Minibinder design against a Pseudonocardiales SGNH/GDSL hydrolase

The serine of the Gly-Asp-Ser motif marked the binding site on this target, an SGNH/GDSL hydrolase family protein from Pseudonocardiales. All structures and binding effects described here were computed, not measured.

Target sequence: MAAGWAAALSACVVFTGACTASVTATPSPASESPVTTALPPGLDYVALGDSYTAGPLIPTLTGMPTGCFRSTGNYPALVAQAIRPASFTDVSCGGAATPDLTRSQSVSLNGRNIPQLQALAPDTDLVTLGIGGNDIGFIEIVNTCARLSKTDPAGAACRSHYTSGGTDQLAARIAATAPKVAAGLRAVRDRAPNARVLLVGYPVLVPDSGPGCFPDVPFTTGDIGYLRAVEQQLNAMLAEQAQAVDATYVDTYTPSIGHDWCQPTGTKWIEALKPTSPAAPVHPNALGMQATARAVLATLGH

Starting binder: MRRRLEEAKRELKEVYGKLADRIFEVFQNGNDGDEEIEKELRKLLKRREKLKKEIKKLRAEIEEEERRER

Modelled complex:
């Protein structure tokens, strides 16, 4: 009677310390913030992606097949140097598009890359993926626009070409790529169900505002504006697909503003059609890879 | 040694430019098996590595010579 009822009467007991804090504050907060938590030792890291991951012509060429043009200075390698995983596998490959996640890819120098998803295992802990640019034909777009834009220095011949049918062909390519990216991300999760999956966006190519640097890079103001919008739409689609499948989107564009292909050597993070630092044309240089690695590491809380 | 260093740096820049052009073409067209492009890529990659090694060697020799002159 008295002892049991005295404990029950201890409104004091229960209201302040035991009940409320336990129930409301909850276990979720501190441990559920993956972007701020240190990575466990012994993690398995697999990097997937295209040439913006592989880093063609950035010293030093590594890996097989040679025709993927992977670099020891690419952002997956730099991330691995920082987090020191128990295993690190880079299967990124120049020219890769979403089909190359599930199919082998023929590459230059008589090489063949494995289906990139084949590198994943149930115990993979971290996956980075950068893909989608080749699905829309981004390198072909830049080359086509370089030819067209210089034929009309005051106009926007590249924009006119891709919008001539009354619809924006490149917006349509981006829309058609969305379900392919989503399927790729779902397939990553199916193969590596416990991994943190990061979808890495594309850094700035052309100036984020204002005109380009015609004629040094032969794109008119109108065509620079069009290419800017196309890249922003591609990145927006990628962010949307990552969100839809509960993967993390890594924004590389925002931190790269001011480092476009019109900037001088040492300031630009991406090369134009005639590179001034070791990198492929229209691809990140070593500074760009360092910046992407920083964005990935910040997302990981490292 | 300094003159050869500058020649080697110039040659490396030229090789890099040709590599960039060929790789850009390959990325546009995919792997279509063009034997002339494939052969040229192999030659350029070998030449790039040779020049990189030569430049590293020449820089080390110049630094050693300057140290001895002090």
């Amino acid at each position: 009677m008295a002892a049991g009822w005295a404990a029950a009467l201890s409104a004091c007991v229960v209201f302040t310390g035991a009940c409320t804090a336990s129930v409301t504050a909850t276990p979720s907060p501190a441990s559920e913030s993956p972007v701020t938590t240190a990575l466990p030792p012994g993690l398995d890291y697999v990097a997937l992606g295209d040439s913006y991951t592989a880093g063609p012509l950035i010293p030093t060429l590594t890996g097989m097949p040679t025709g993927c043009f992977r670099s020891t200075g690419n952002y997956p390698a730099l991330v691995a140097q920082a987090i020191r995983p128990a295993s690190f596998t880079d299967v990124s490959c120049g020219g890769a598009a979403t089909p190359d996640l599930t199919r082998s890819q023929s590459v230059s120098l008589n090489g063949r890359n494995i289906p990139q998803l084949q590198a994943l295992a149930p115990d993979t802990d971290l996956v980075t993926l950068g893909i989608g640019g080749n699905d829309i034909g981004f390198i072909e777009i830049v080359n086509t626009c370089a030819r067209l834009s210089k034929t009309d220095p005051a106009g926007a011949a590249c924009r006119s070409h891709y919008t001539s049918g009354g619809t924006d062909q490149l917006a349509a390519r981006i829309a058609a790529t969305a379900p392919k990216v989503a399927a790729g991300l779902r397939a990553v999760r199916d193969r590596a169900p416990n991994a943190r999956v990061l979808l890495v966006g594309y850094p700035v190519l052309v100036p984020d505002s204002g005109p380009g640097c015609f004629p040094d890079v032969p794109f008119t103001t109108g065509d620079i504006g069009y290419l800017r919008a196309v890249e922003q739409q591609l990145n927006a689609m990628l962010a949307e697909q990552a969100q839809a499948v509960d993967a993390t989107y890594v924004d590389t564009y925002t931190p790269s503003i001011g480092h476009d292909w019109c900037q001088p050597t040492g300031t630009k993070w991406i090369e134009a059609l005639k590179p001034t630092s070791p990198a492929a044309p229209v691809h990140p240089n070593a500074l760009g890879m360092q910046a992407t690695a920083r964005a990935v590491l910040a997302t990981l809380g490292h | 040694m300094r003159r050869r260093l500058e020649e080697a740096k110039r040659e490396l820049k030229e090789v890099y430019g040709k590599l960039a052009d060929r790789i850009f073409e390959v990325f546009q067209n995919g792997n279509d098996g063009d034997e002339e492009i494939e052969k040229e890529l192999r030659k350029l990659l070998k030449r790039r590595e040779k020049l990189k090694k030569e430049i590293k060697k020449l820089r080390a020799e110049i630094e050693e010579e300057e140290r001895r002159e002090r």

The 70-residue binder began with its first helix against the target's Ser51 and nearby loops, and its second against the target's Leu109. Each step was compared with the parent sequence, the best design up to that point.

Step 1. E38D ranked higher and became the parent sequence. In the binder's second helix, Glu38 had touched the target's Ser108 and hydrogen-bonded to the Leu109 backbone. Asp38 kept that bond, leaned on Leu109 and also bonded to the Asn110 backbone. The shorter carboxylate probably suited this loop, although binder Asn31 lost contacts with the target's Ser106 and Val107.

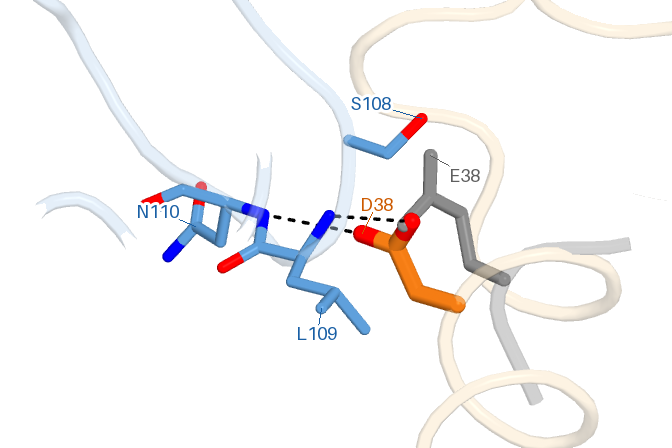
E38D near Ser108, Leu109 and Asn110, with the old side chain gray, the new one orange and target residues blue. The close-ups each come from a single predicted structure, whose polar contacts are dashed; the description keeps to bonds found in a majority of the models.

Step 2. I23Y left predicted affinity about the same and was not kept. Ile23, in the first helix, lay against the target's Leu57 and Phe69, and tyrosine extended this to Pro56 and Ala280. Binder Asn31 gained backbone hydrogen bonds while Phe27 lost Pro56, so the changes may have offset each other.

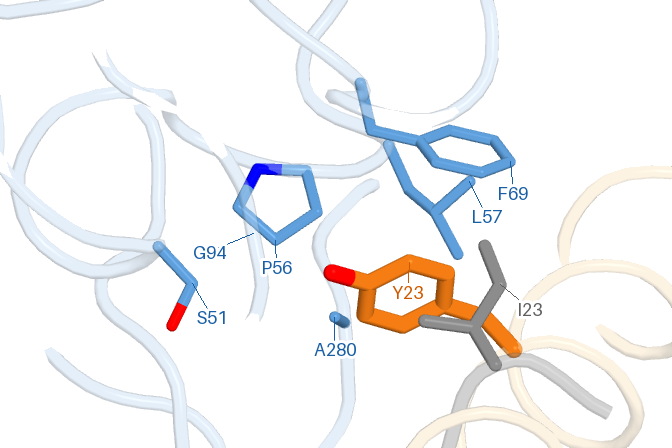
I23Y beside the target's Pro56, Leu57, Phe69 and Ala280.

Step 3. Y16N+F27S caused a large predicted loss and was discarded. In the first helix, Tyr16 had rested on the target's Pro278, and Phe27 on Ser51, Pro56, Gly94, Ile139 and His283. The mutant could not be placed reliably on the target. Replacing both rings with small polar groups likely removed too much packing, but their shares could not be separated.

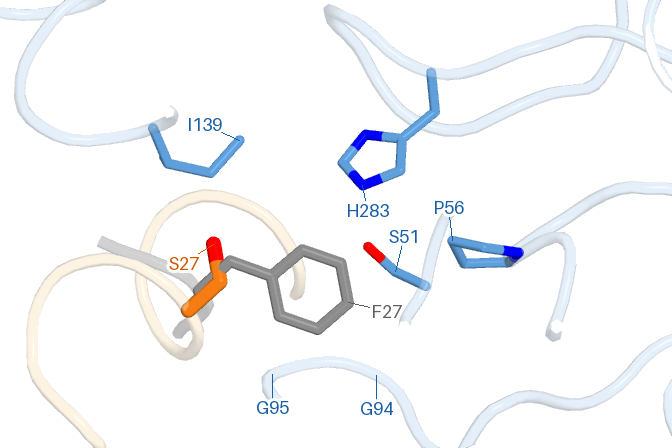
F27S among the target's Ser51, Pro56, Gly94, Ile139 and His283.

Step 4. F27S+N29L ranked far lower and was dropped. Ser27 only grazed the target's Ile139, giving up the phenyl ring's other contacts. Neighboring binder position 29 made no lasting contact as either residue. The missing ring was the likelier cause, though F27S was never tested alone.

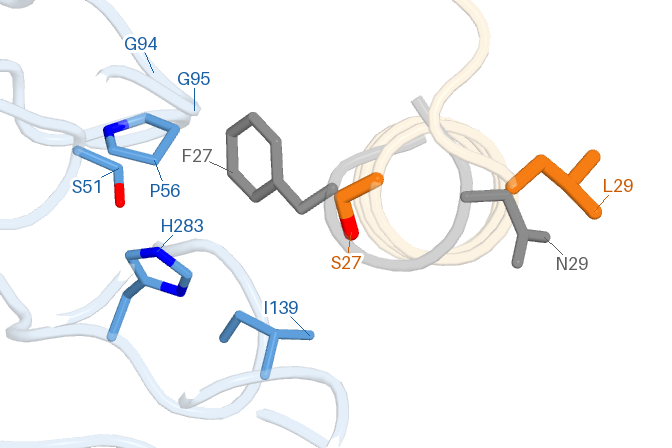
F27S+N29L, with the target's Ser51, Pro56, Ile139 and His283.

Step 5. With K56R, the ranking hardly moved and the parent sequence stood. This second-helix position had no consistent target contact before or after, and the mutation preserved its positive charge.

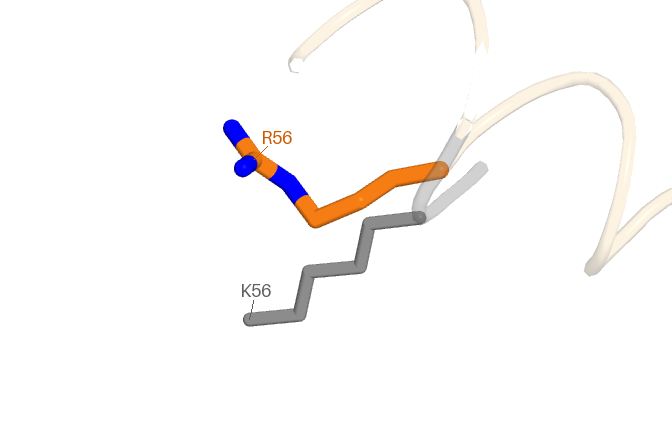
K56R, with no target residue close enough to draw.

Step 6. R48W made no appreciable predicted difference and was not adopted. Arg48, in the second helix, had only brushed the target's Leu57 and Leu61. Tryptophan found no stable partner, so its large hydrophobic face apparently went unused.

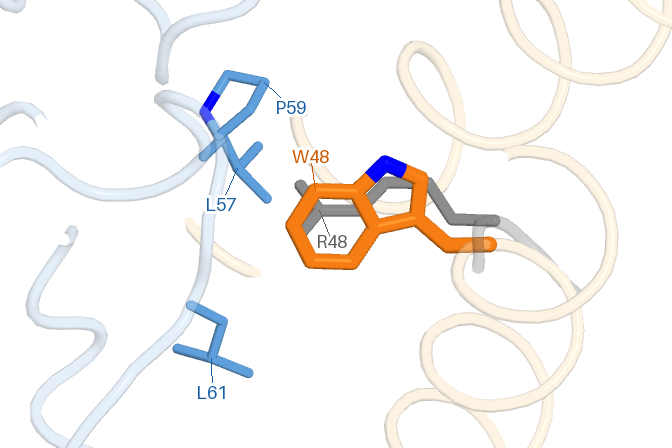
R48W near the target's Leu57, Pro59 and Leu61.

Step 7. L41S was expected to reduce affinity and was set aside. Leu41, in the second helix, had nestled against the target's Leu109, which serine scarcely reached. Losing this hydrophobic pairing plausibly explained the decline.

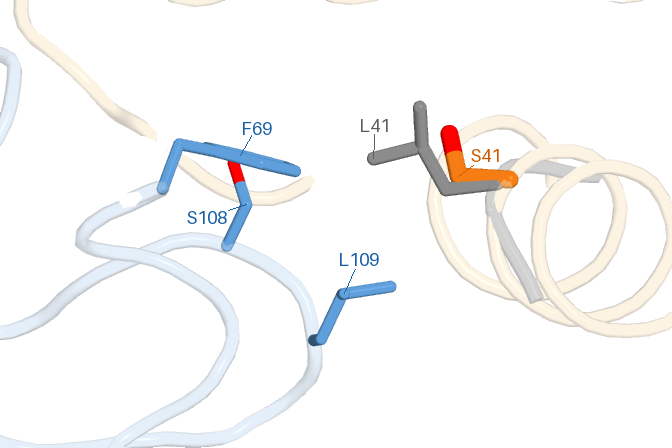
L41S beside the target's Phe69, Ser108 and Leu109.

Step 8. K13W+K56R brought a predicted gain, and both mutations were carried forward. Lys13, in the first helix, had made no sustained contact, whereas Trp13 lay along the target's Pro275, Thr276, Ser277 and Pro278. Proline rings offer good surfaces for aromatic packing. Arg56 still had no partner and had been neutral alone in step 5, which pointed to the tryptophan.

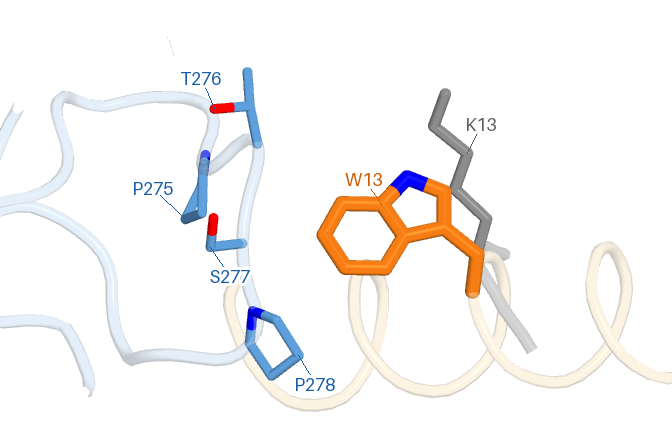
K13W beside the target loop from Pro275 to Pro278.

Step 9. G33Y+L41Y ranked much lower and was not retained. Gly33, in the binder's connecting loop, had lightly touched the target's Val107, and Leu41 had met Leu109. The mutant yielded no trustworthy binding pose. Losing a flexible glycine or crowding Leu109 could each have been responsible.

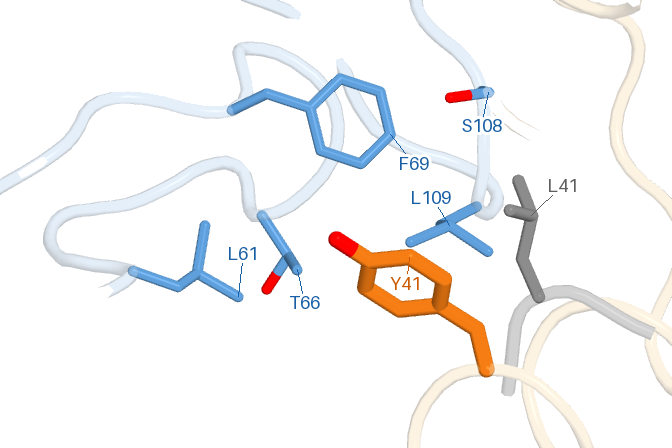
L41Y near the target's Leu61, Phe69 and Leu109.

Step 10. Predicted affinity was higher with F24Y, which joined the parent sequence. This first-helix ring kept its contacts with the target's Ile139, Asn143, Leu273, Pro281 and Val282, and added a hydrogen bond to Asn143. A hydroxyl seemed to suit the polar edge of this hydrophobic patch. Binder Asn31 also gained bonds to the Gly67 and Gly94 backbones, while Asp38 lost its bond to Asn110.

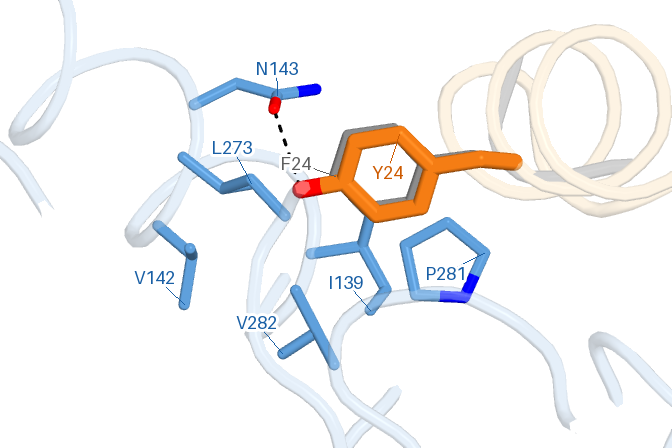
F24Y among the target's Ile139, Asn143, Leu273, Pro281 and Val282.

Step 11. I23Y, applied to the updated parent sequence, gave a large predicted loss and was dropped. Tyr23 added the target's Pro56 and Ala280 to Leu57 and Phe69, as in step 2. This time binder Phe27 lost Phe69 and Gly94 as well as Pro56, and moved against Ile139. The bulkier residue may have displaced Phe27 further now that Trp13 and Tyr24 were present.

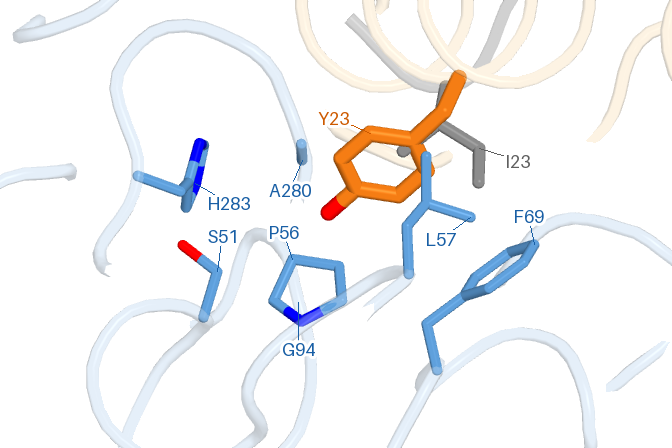
I23Y near the target's Pro56, Leu57, Phe69 and Ala280.

Step 12. R48W+K52T ranked lower and was not kept. In the second helix, Trp48 now reached the target's Leu57, while Thr52 gave up the lysine's faint contact with Thr60. Binder Phe27 lost Phe69, and Asn31 lost its bonds to Gly67 and Gly94. R48W had been neutral only on an earlier parent sequence, so neither mutation could be singled out.

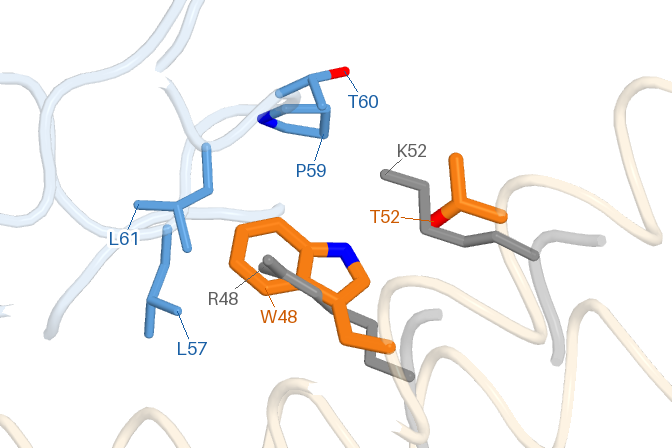
R48W+K52T near the target's Leu57, Thr60 and Leu61.

Step 13. A20R+F27Y was expected to reduce affinity sharply and was discarded. In the first helix, Arg20 kept the alanine's contact with the target's Pro281 and reached Pro275, bonding to its backbone, while binder Trp13 lost that proline. Tyr27 retained most of the phenylalanine's partners but not Phe69. Competition for Pro275 or a poorly accommodated hydroxyl might have accounted for the result.

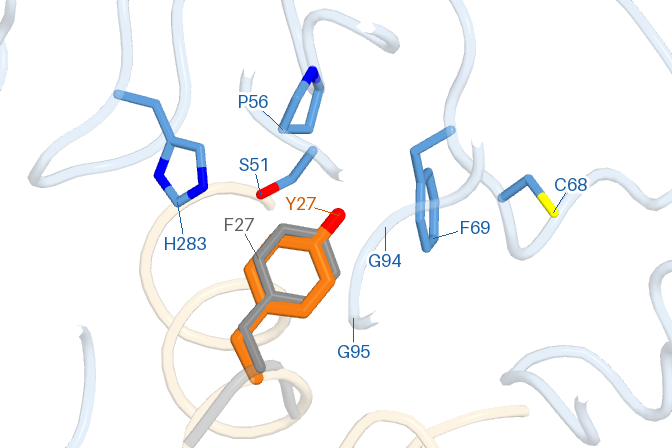
F27Y among the target's Ser51, Pro56, Phe69, Gly94 and His283.

Step 14. A large predicted loss followed Q28F, leaving the parent sequence in place. Gln28, in the first helix, had touched the target's Ile139 and hydrogen-bonded to Asn143. Phenylalanine touched both and Glu140 too, but could not form the bond. Binder Phe27 also lost Phe69, and Asn31 its bonds to Gly67 and Gly94, suggesting that the ring disturbed the wider fit.

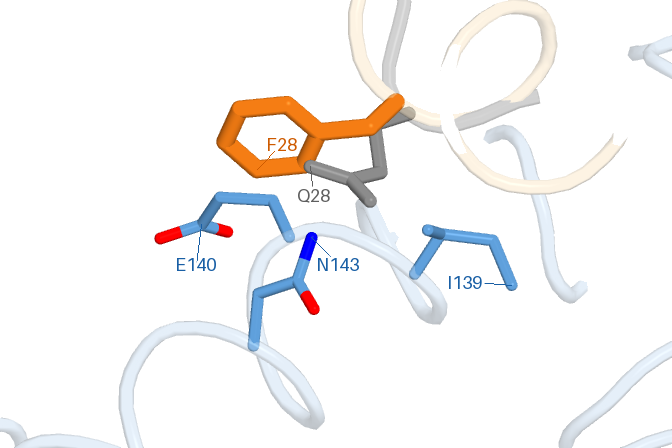
Q28F beside the target's Ile139, Glu140 and Asn143.

Step 15. N31Y lowered predicted affinity and was not adopted. From the binder's loop, Asn31 had hydrogen-bonded to the backbones of the target's Gly67, Gly94 and Ser108, and to the Ser108 side chain. Tyr31 lay against Ser106, Val107 and Ser108 without those bonds. Ring packing apparently could not replace the small amide's network, even though binder Asp38 regained its bond to Asn110.

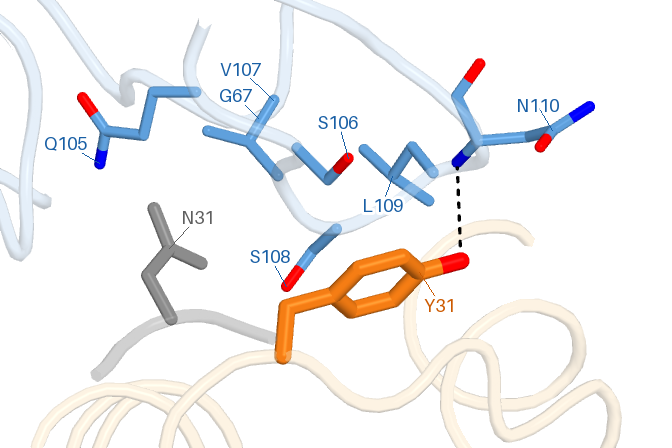
N31Y near the target's Gly67, Ser106, Val107 and Ser108.

The best design overall came from step 10 and carried K13W+F24Y+E38D+K56R. It ranked far higher than the start, with a confidently predicted interface.

Final binder: MRRRLEEAKRELWEVYGKLADRIYEVFQNGNDGDEEIDKELRKLLKRREKLKKEIRKLRAEIEEEERRER

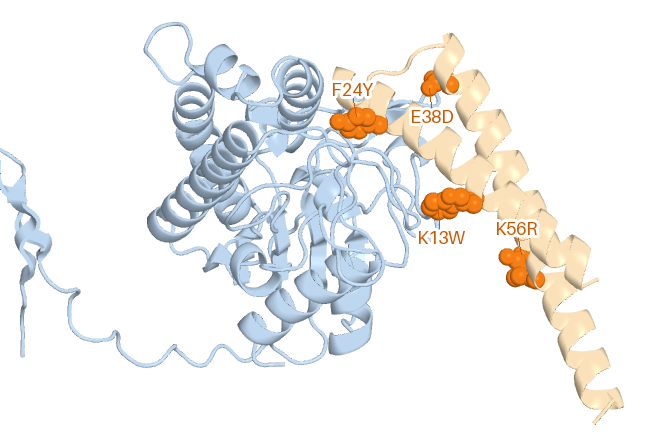
The final complex, with the target pale blue, the binder pale orange and the mutated side chains as orange spheres.

The predictions favored an aromatic face on the binder's first helix: Phe27 by the target's Ser51 and His283, Tyr24 across the hydrophobic patch beside Asn143, and Trp13 along the Pro275 loop. Binder Tyr16, Leu19, Ala20 and Ile23 completed that face. Hydrogen-bonding side chains were preferred at binder Gln28, facing Asn143, and at Asn31 and Asp38, facing exposed target backbone. The target's Leu109 was best served by a leucine at binder position 41.

The predictions argued against rings at binder positions 28 and 31, tyrosine at 23 and serine at 41. Every design that replaced Phe27 ranked far lower, though always with a second mutation. Mutations at peripheral positions 48 and 56 offered no predicted benefit alone, and added bulk helped only where it left the central contacts intact.